A phenylalanine on an exposed strand is the landmark of this site on 3-hydroxybutyryl-CoA dehydratase from Enterocloster. With a nearby leucine it forms a hydrophobic patch, bordered by threonines and charged side chains.

Target sequence: MAMMQFEQKTVDTLKIGDFSLFTKTVSETDIVLYAGISADFAPVHLNEQYAAQTRFGSRIAHPMLLGTMAGGAIYRLLSPSSICVKREFEVIAPVFAGETVTIRAEIASLDREHNRVVVEFECYNVKEELVLRGSSLEALDLVEGEQVKA

Starting minibinder, 72 residues: GIEEYRPYFKNEESFAIFKQLVRLLEMMEEGNESAAEPFEDLLDQLKNEHGYSDEEIERIIELVKEEVEARR

The two are predicted to dock like this:
Amino acid sequence: MAMMQFEQKTVDTLKIGDFSLFTKTVSETDIVLYAGISADFAPVHLNEQYAAQTRFGSRIAHPMLLGTMAGGAIYRLLSPSSICVKREFEVIAPVFAGETVTIRAEIASLDREHNRVVVEFECYNVKEELVLRGSSLEALDLVEGEQVKA
Amino acid sequence: GIEEYRPYFKNEESFAIFKQLVRLLEMMEEGNESAAEPFEDLLDQLKNEHGYSDEEIERIIELVKEEVEARR
């Protein structure tokens, strides 16, 4: 049986402006799984009867789930070579259970001395409205003698 | 317009990917080399995550080309 091969990405093979896209429907199952992983059981995410009484009118995805999903786009851009050191993001608009979003991740800067990359990302709904934006500091040191700093 | 292609796709995710493929091909025709890898990645997503066969992927590529040409 053939083994999977992983091409390494380094600061020398990546270019500022390189980007990836990742499209996903944020399902009720995804939200429930995230609640279980995070222990964030706030009823605005899980209980439709309660959420209907809020200003949102229906269940919304955890903002942090959306920030986590940026990893799907970042992974496609930097895998297998990176690990997240820091991720920051701002929620612009709610994403409702069952909505489809597209995340665009782009290399914004390269730190060749420390083997680090800043990836900027944006999340859009199907109407092309911005719902989240942020950045991720990624270390490219999973192989050989480099150390990941937390 | 682009909505007329919706019946060719199995779900909303696939159709959203199709719309991005159209944008990426336009970018490549304008000389943006950075769009090539995302284009291939999205085709891989359709195949690996949404169950499109190689033949179906070839057909989707033709639809992307048709839409880009129609926008000229």

None of these binders was made or assayed; all structures and binding effects are predictions.

At the start, the binder's second and third helices covered target Phe19 and Leu21, using Leu24, Met27, Pro38 and Leu42 as their hydrophobic face. Binder Glu37 and Glu49 formed salt bridges with target Lys9 and Arg76, respectively.

## Glu37Gln

This edit removed the charge from Glu37, the third-helix partner of target Lys9. The mutant ranked about level with the starting design, which remained the current lead. Gln37 had no lasting target contact, while binder Gln45 left target Arg76 and moved its backbone hydrogen bond from target Leu21 to Thr23. Either the salt bridge contributed little or the rearrangement offset its loss.

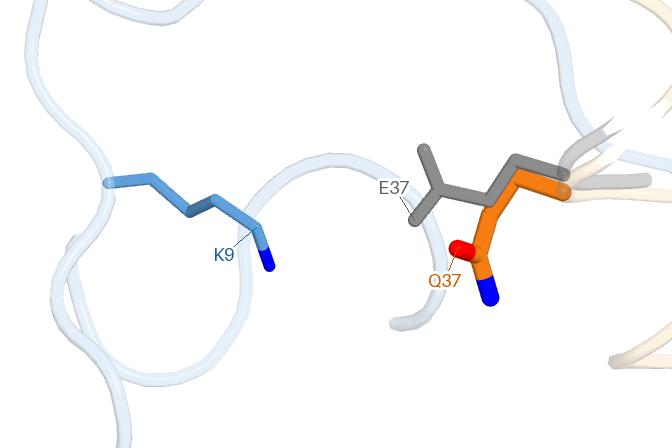
Glu37Gln is shown near target Lys9, with the old side chain gray, the new one orange and the target residue blue. Here and below, any dashes link polar atoms that lie close in one sampled model; only those that persist from model to model count as bonds in the text.

## Glu12Phe

On the second helix, Glu12 only grazed target Thr100 and Val126. Replacing it with phenylalanine was predicted to weaken binding, and the edit was dropped. The model could not place the mutant reliably, so contacts offer no explanation, though a large nonpolar ring may suit this edge of the site poorly.

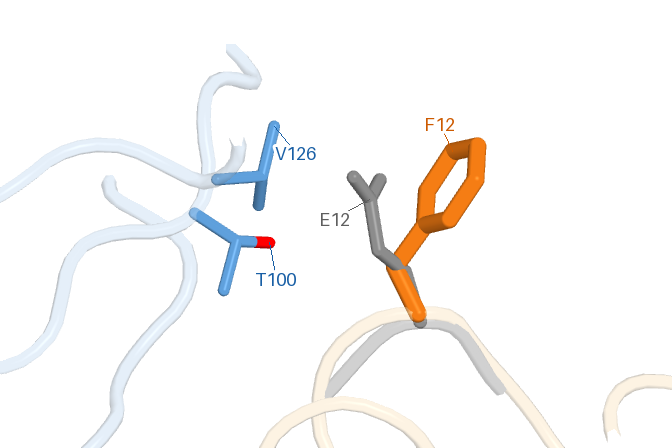
Glu12Phe is overlaid on the earlier pose, beside target Thr100 and Val126.

## Asp41Tyr

Tyrosine replaced Asp41, a third-helix residue in marginal contact with target Arg76. By the model, this mutant was less likely to bind, and it was set aside. No dependable pose emerged. Possibly the rigid ring was too bulky for the space beside the arginine.

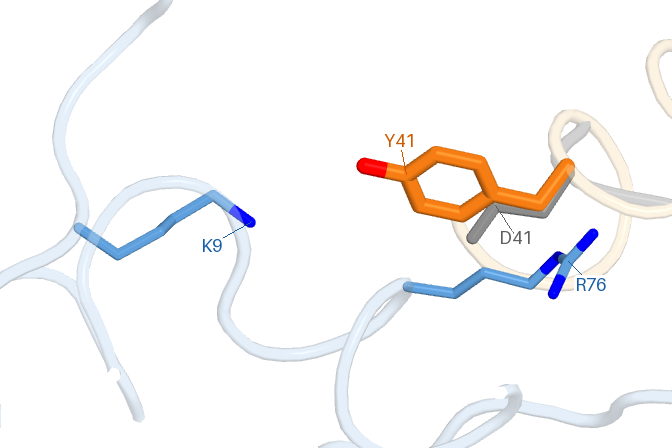
Asp41Tyr is laid onto the earlier pose, with target Lys9 and Arg76.

## Lys65Glu

This edit reversed a charge on the fourth helix, where Lys65 had no steady contact with the target. Predicted binding was essentially unchanged, and lysine stayed. Glu65 did not engage the target either, which probably explains the indifference.

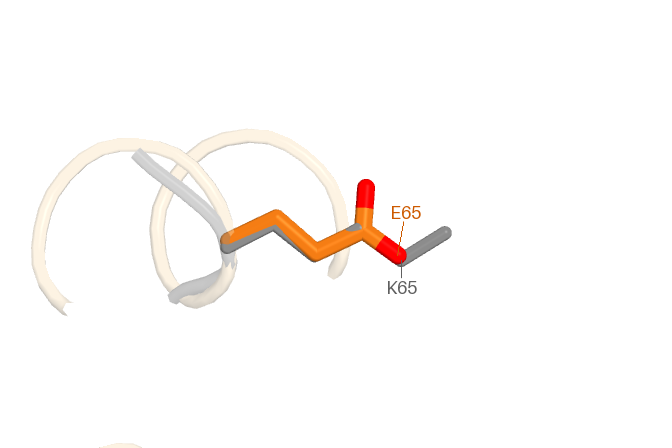
Lys65Glu is shown with no target residue near enough to draw.

## Gln20His

Gln20, on the second helix, lay against target Leu21 and Thr102. Histidine here was predicted to strengthen binding, and the mutant became the current lead. His20 preserved that packing and added a hydrogen bond to Thr102. The ring plausibly suits this mixed surface, offering a flat face to the leucine and a polar nitrogen to the threonine hydroxyl.

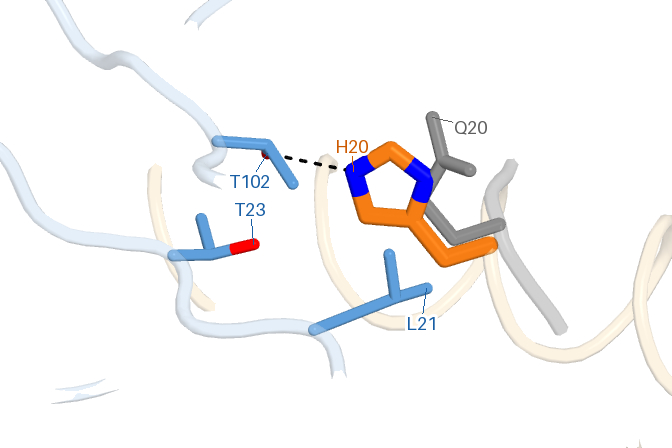
Gln20His is shown among target Leu21, Thr23 and Thr102.

## Gln45Glu

Glutamate replaced Gln45, which reached from the third helix to hydrogen-bond with the backbone of target Leu21 and rest against Arg76. The mutant ranked far lower and was discarded. Its pose was uncertain, but chemistry suggests a cause. Glutamine's amide can donate a hydrogen bond to a backbone carbonyl, whereas the similarly shaped carboxylate cannot, and it is also costly to remove from water.

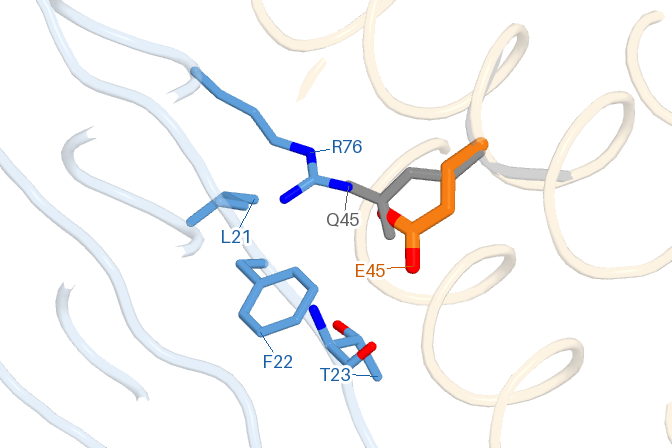
Gln45Glu is superimposed on the earlier pose, with target Leu21, Phe22, Thr23 and Arg76.

## Ala16Val and Asp41Gln

Both old residues made only glancing contact, second-helix Ala16 with target Thr23 and Thr100, and Asp41 with target Arg76. Together the edits were predicted to improve binding, and both were carried forward.

Val16 settled against the threonines, while Gln41 lay along Arg76 and hydrogen-bonded to its backbone. Binder Glu12 gained a hydrogen bond to target Thr100, and binder Glu13 shifted its packing from target Thr25 to Thr23. Binder Gln45 left Arg76 and bonded to the Thr23 backbone, and the salt bridge from binder Arg23 to target Glu128 disappeared. The larger side chains probably filled gaps, but neither edit can be credited alone.

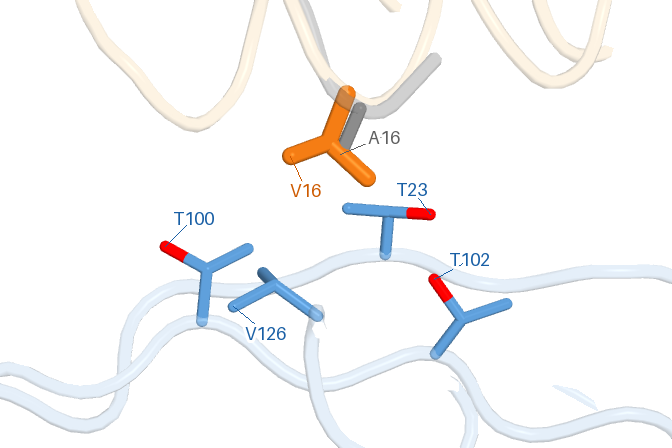
Ala16Val is shown with target Thr23, Thr100, Thr102 and Val126.

## Gln45His

In the current lead, Gln45 hydrogen-bonded to the backbone of target Thr23. With histidine in its place the binder was far less likely to bind, by the model, so glutamine was retained. No trustworthy pose was found. Since histidine is usually neutral, avoiding a negative charge seems insufficient here; the position may need glutamine's particular reach and amide geometry.

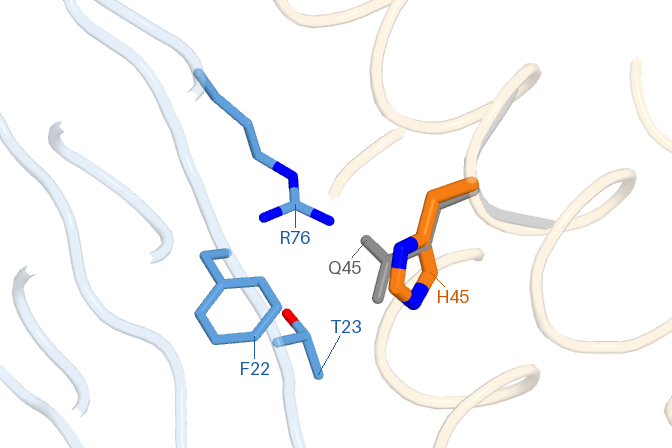
Gln45His is overlaid on the earlier pose, near target Phe22, Thr23 and Arg76.

## Glu37Gln in a new background

Binder Glu37 still paired with target Lys9 when glutamine was tried again. The ranking hardly moved, and the current lead stood. Gln37 merely brushed target Lys9 and Arg76. The salt bridge thus looked dispensable in both backgrounds, perhaps because water competes well for such charges.

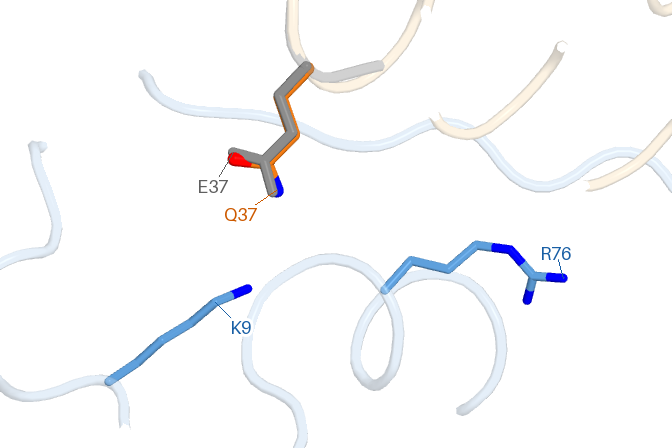
Glu37Gln is shown beside target Lys9 and Arg76.

## Gln45His and Val68Ala

This mutant replaced Gln45, bonded to the target Thr23 backbone, and shortened Val68, a fourth-helix residue outside the interface. The pair was predicted to impair binding severely and was not kept. The complex could not be modelled with confidence. Gln45His had caused a large drop alone, making it the likely cause, and Val68Ala brought no rescue.

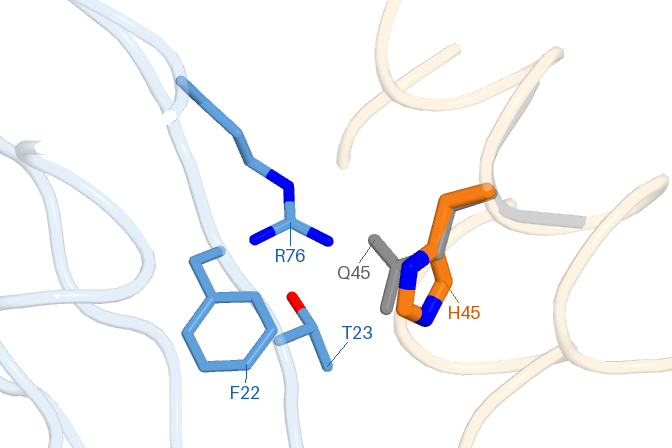
Gln45His from this mutant is laid onto the earlier pose, with target Phe22, Thr23 and Arg76.

## Asn32Ile, Ser34Asn and Asp44Glu

Ser34, early in the third helix, hydrogen-bonded to target Asp18 and leaned on Phe19. Binder Asn32 in the preceding loop and Asp44 farther along the helix had no regular target partners. The triple mutant ranked higher and became the current lead.

Asn34 stayed against Phe19 and bonded to the backbone of target Gly17, while Ile32 and Glu44 remained unengaged. The longer amide may have reached a better hydrogen-bond partner than serine could, although no mutant isolated its effect.

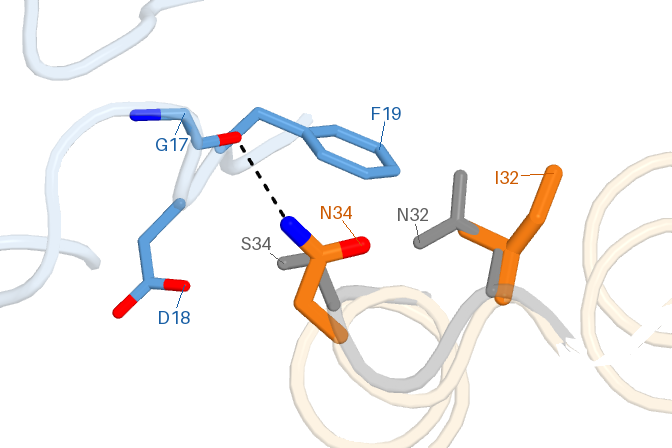
Ser34Asn and Asn32Ile are shown with target Gly17, Asp18 and Phe19.

## His50Asn

Asparagine replaced His50, which sat at the end of the third helix without a stable target contact. The model judged the mutant more likely to bind, and the edit joined the current lead. Asn50 had no stable contact either, so the interface does not explain the gain. An effect on the helix end is one possibility.

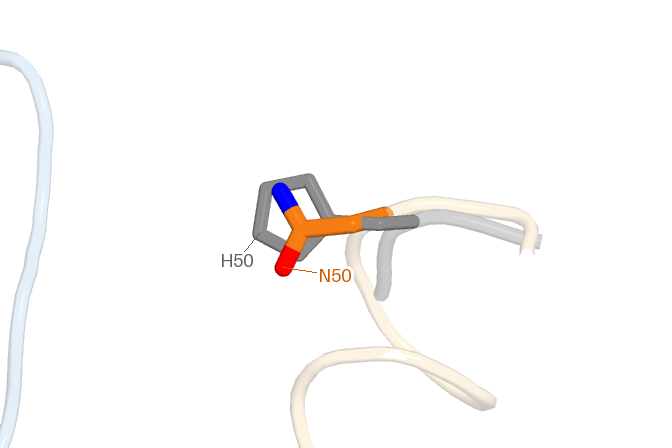
His50Asn is shown with no target residue within drawing range.

## Val16Asp and His20Asn

Val16 packed against target Thr23 and Thr100, and His20 against target Leu21 and Thr102, with a hydrogen bond to the latter. Changing both was predicted to weaken binding greatly, and neither edit was adopted.

Asp16 touched only Thr100, with which binder Glu12 lost its packing and hydrogen bond. Asn20 kept Leu21 and hydrogen-bonded to Thr23 and Thr102, but no longer packed against Thr102. Added hydrogen bonding apparently could not offset poorer packing and a charge beside the threonines, though each edit's share is unknown.

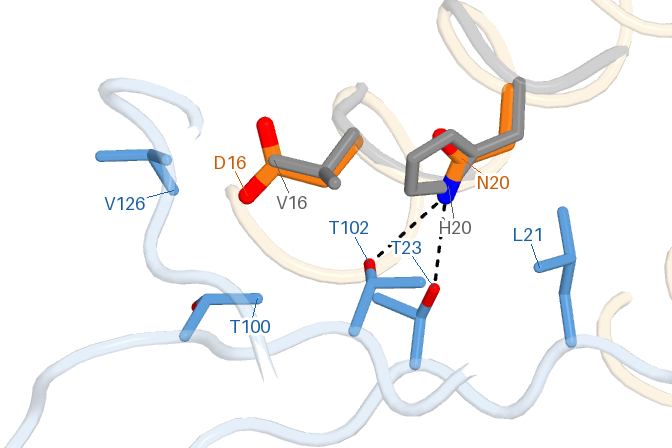
His20Asn and Val16Asp are shown with target Leu21, Thr23, Thr100, Thr102 and Val126.

## Glu13Asn, Ile17Leu and Leu24Trp

These edits ran along the second helix. Glu13 contacted target Thr23 and Lys24 and bonded to the Thr25 backbone, Ile17 rested on target Thr23, and Leu24 covered target Phe19 and Leu21. The mutant ranked far below the current lead and was dropped. It had no reliable pose. Tryptophan may have crowded the hydrophobic patch, asparagine may have fallen short of the backbone, or leucine may have fitted poorly; the effects cannot be separated.

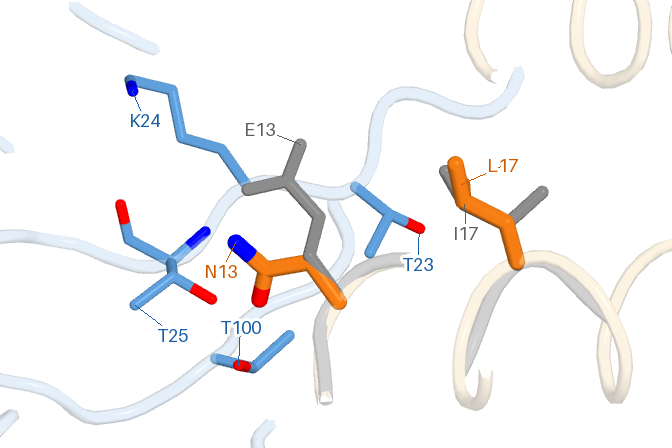
Glu13Asn and Ile17Leu are overlaid on the earlier pose, with target Thr23, Lys24, Thr25 and Thr100.

## Val16Ala and His20Glu

Alanine returned in place of the valine covering target Thr23 and Thr100, and glutamate replaced the histidine on target Leu21 and Thr102. Binding became much less likely, by the model, and the current lead was kept.

Ala16 scarcely reached its threonines. Glu20 retained the packing but lacked the Thr102 hydrogen bond, and binder Glu12 again lost hold of Thr100. This suggests that Val16 and His20, at least as a pair, help seat the second helix.

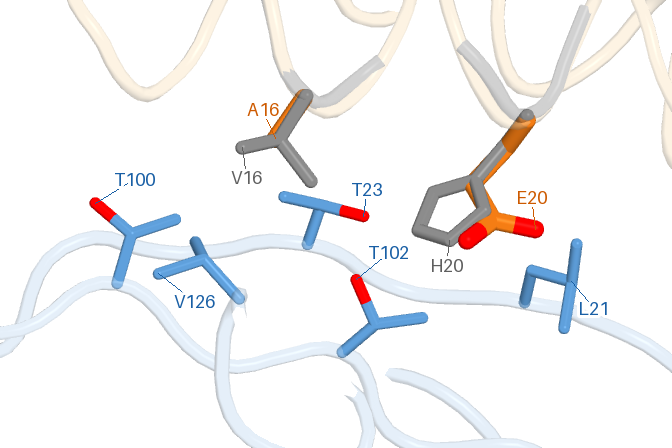
His20Glu and Val16Ala are shown with target Leu21, Thr23, Thr100, Thr102 and Val126.

## Leu42Tyr

Tyrosine replaced Leu42, a third-helix contact of target Leu21. The mutant ranked about the same, so leucine remained. Tyr42 kept Leu21 and added packing and a hydrogen bond with target Thr23, but binder His20 lost its Leu21 contact. The gains and the loss may have cancelled.

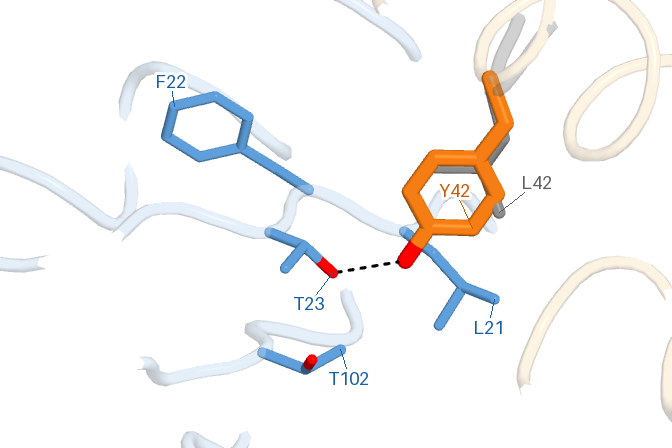
Leu42Tyr is shown among target Leu21, Phe22, Thr23 and Thr102.

## The final design and what the target favors

The best design was the His50Asn mutant, which also carried Ala16Val, Gln20His, Asn32Ile, Ser34Asn, Asp41Gln and Asp44Glu. It ranked far above the start, and its interface was predicted with confidence.

Final sequence: GIEEYRPYFKNEESFVIFKHLVRLLEMMEEGIENAAEPFEQLLEQLKNENGYSDEEIERIIELVKEEVEARR

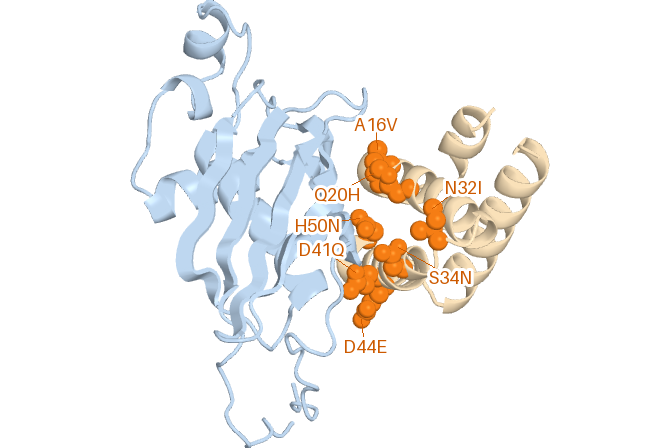
The final complex is shown with the target pale blue, the binder pale orange and side chains that differ from the start as orange spheres.

The predictions favored a binder that covered target Phe19 and Leu21 with nonpolar side chains at positions 24, 27, 38 and 42, although only position 42 was varied alone. Over target Thr23, Thr100 and Thr102, they favored close packing from Val16 and Ile17 together with a hydrogen-bonding ring at His20. Around this core, binder Glu13, Asn34, Gln41 and Gln45 bonded to the target backbone, and binder Glu12 to target Thr100. Gln45 was the clearest single requirement. Of the salt bridges, the one from binder Glu37 appeared optional, and the one from Glu49 was never probed.

The predictions argued against glutamate or histidine at binder position 45, and against the aromatic rings tried at 12 and 41. They also disfavored changing 13, 17 and 24 together as tried here, and trading the Val16 and His20 pair for smaller or acidic side chains.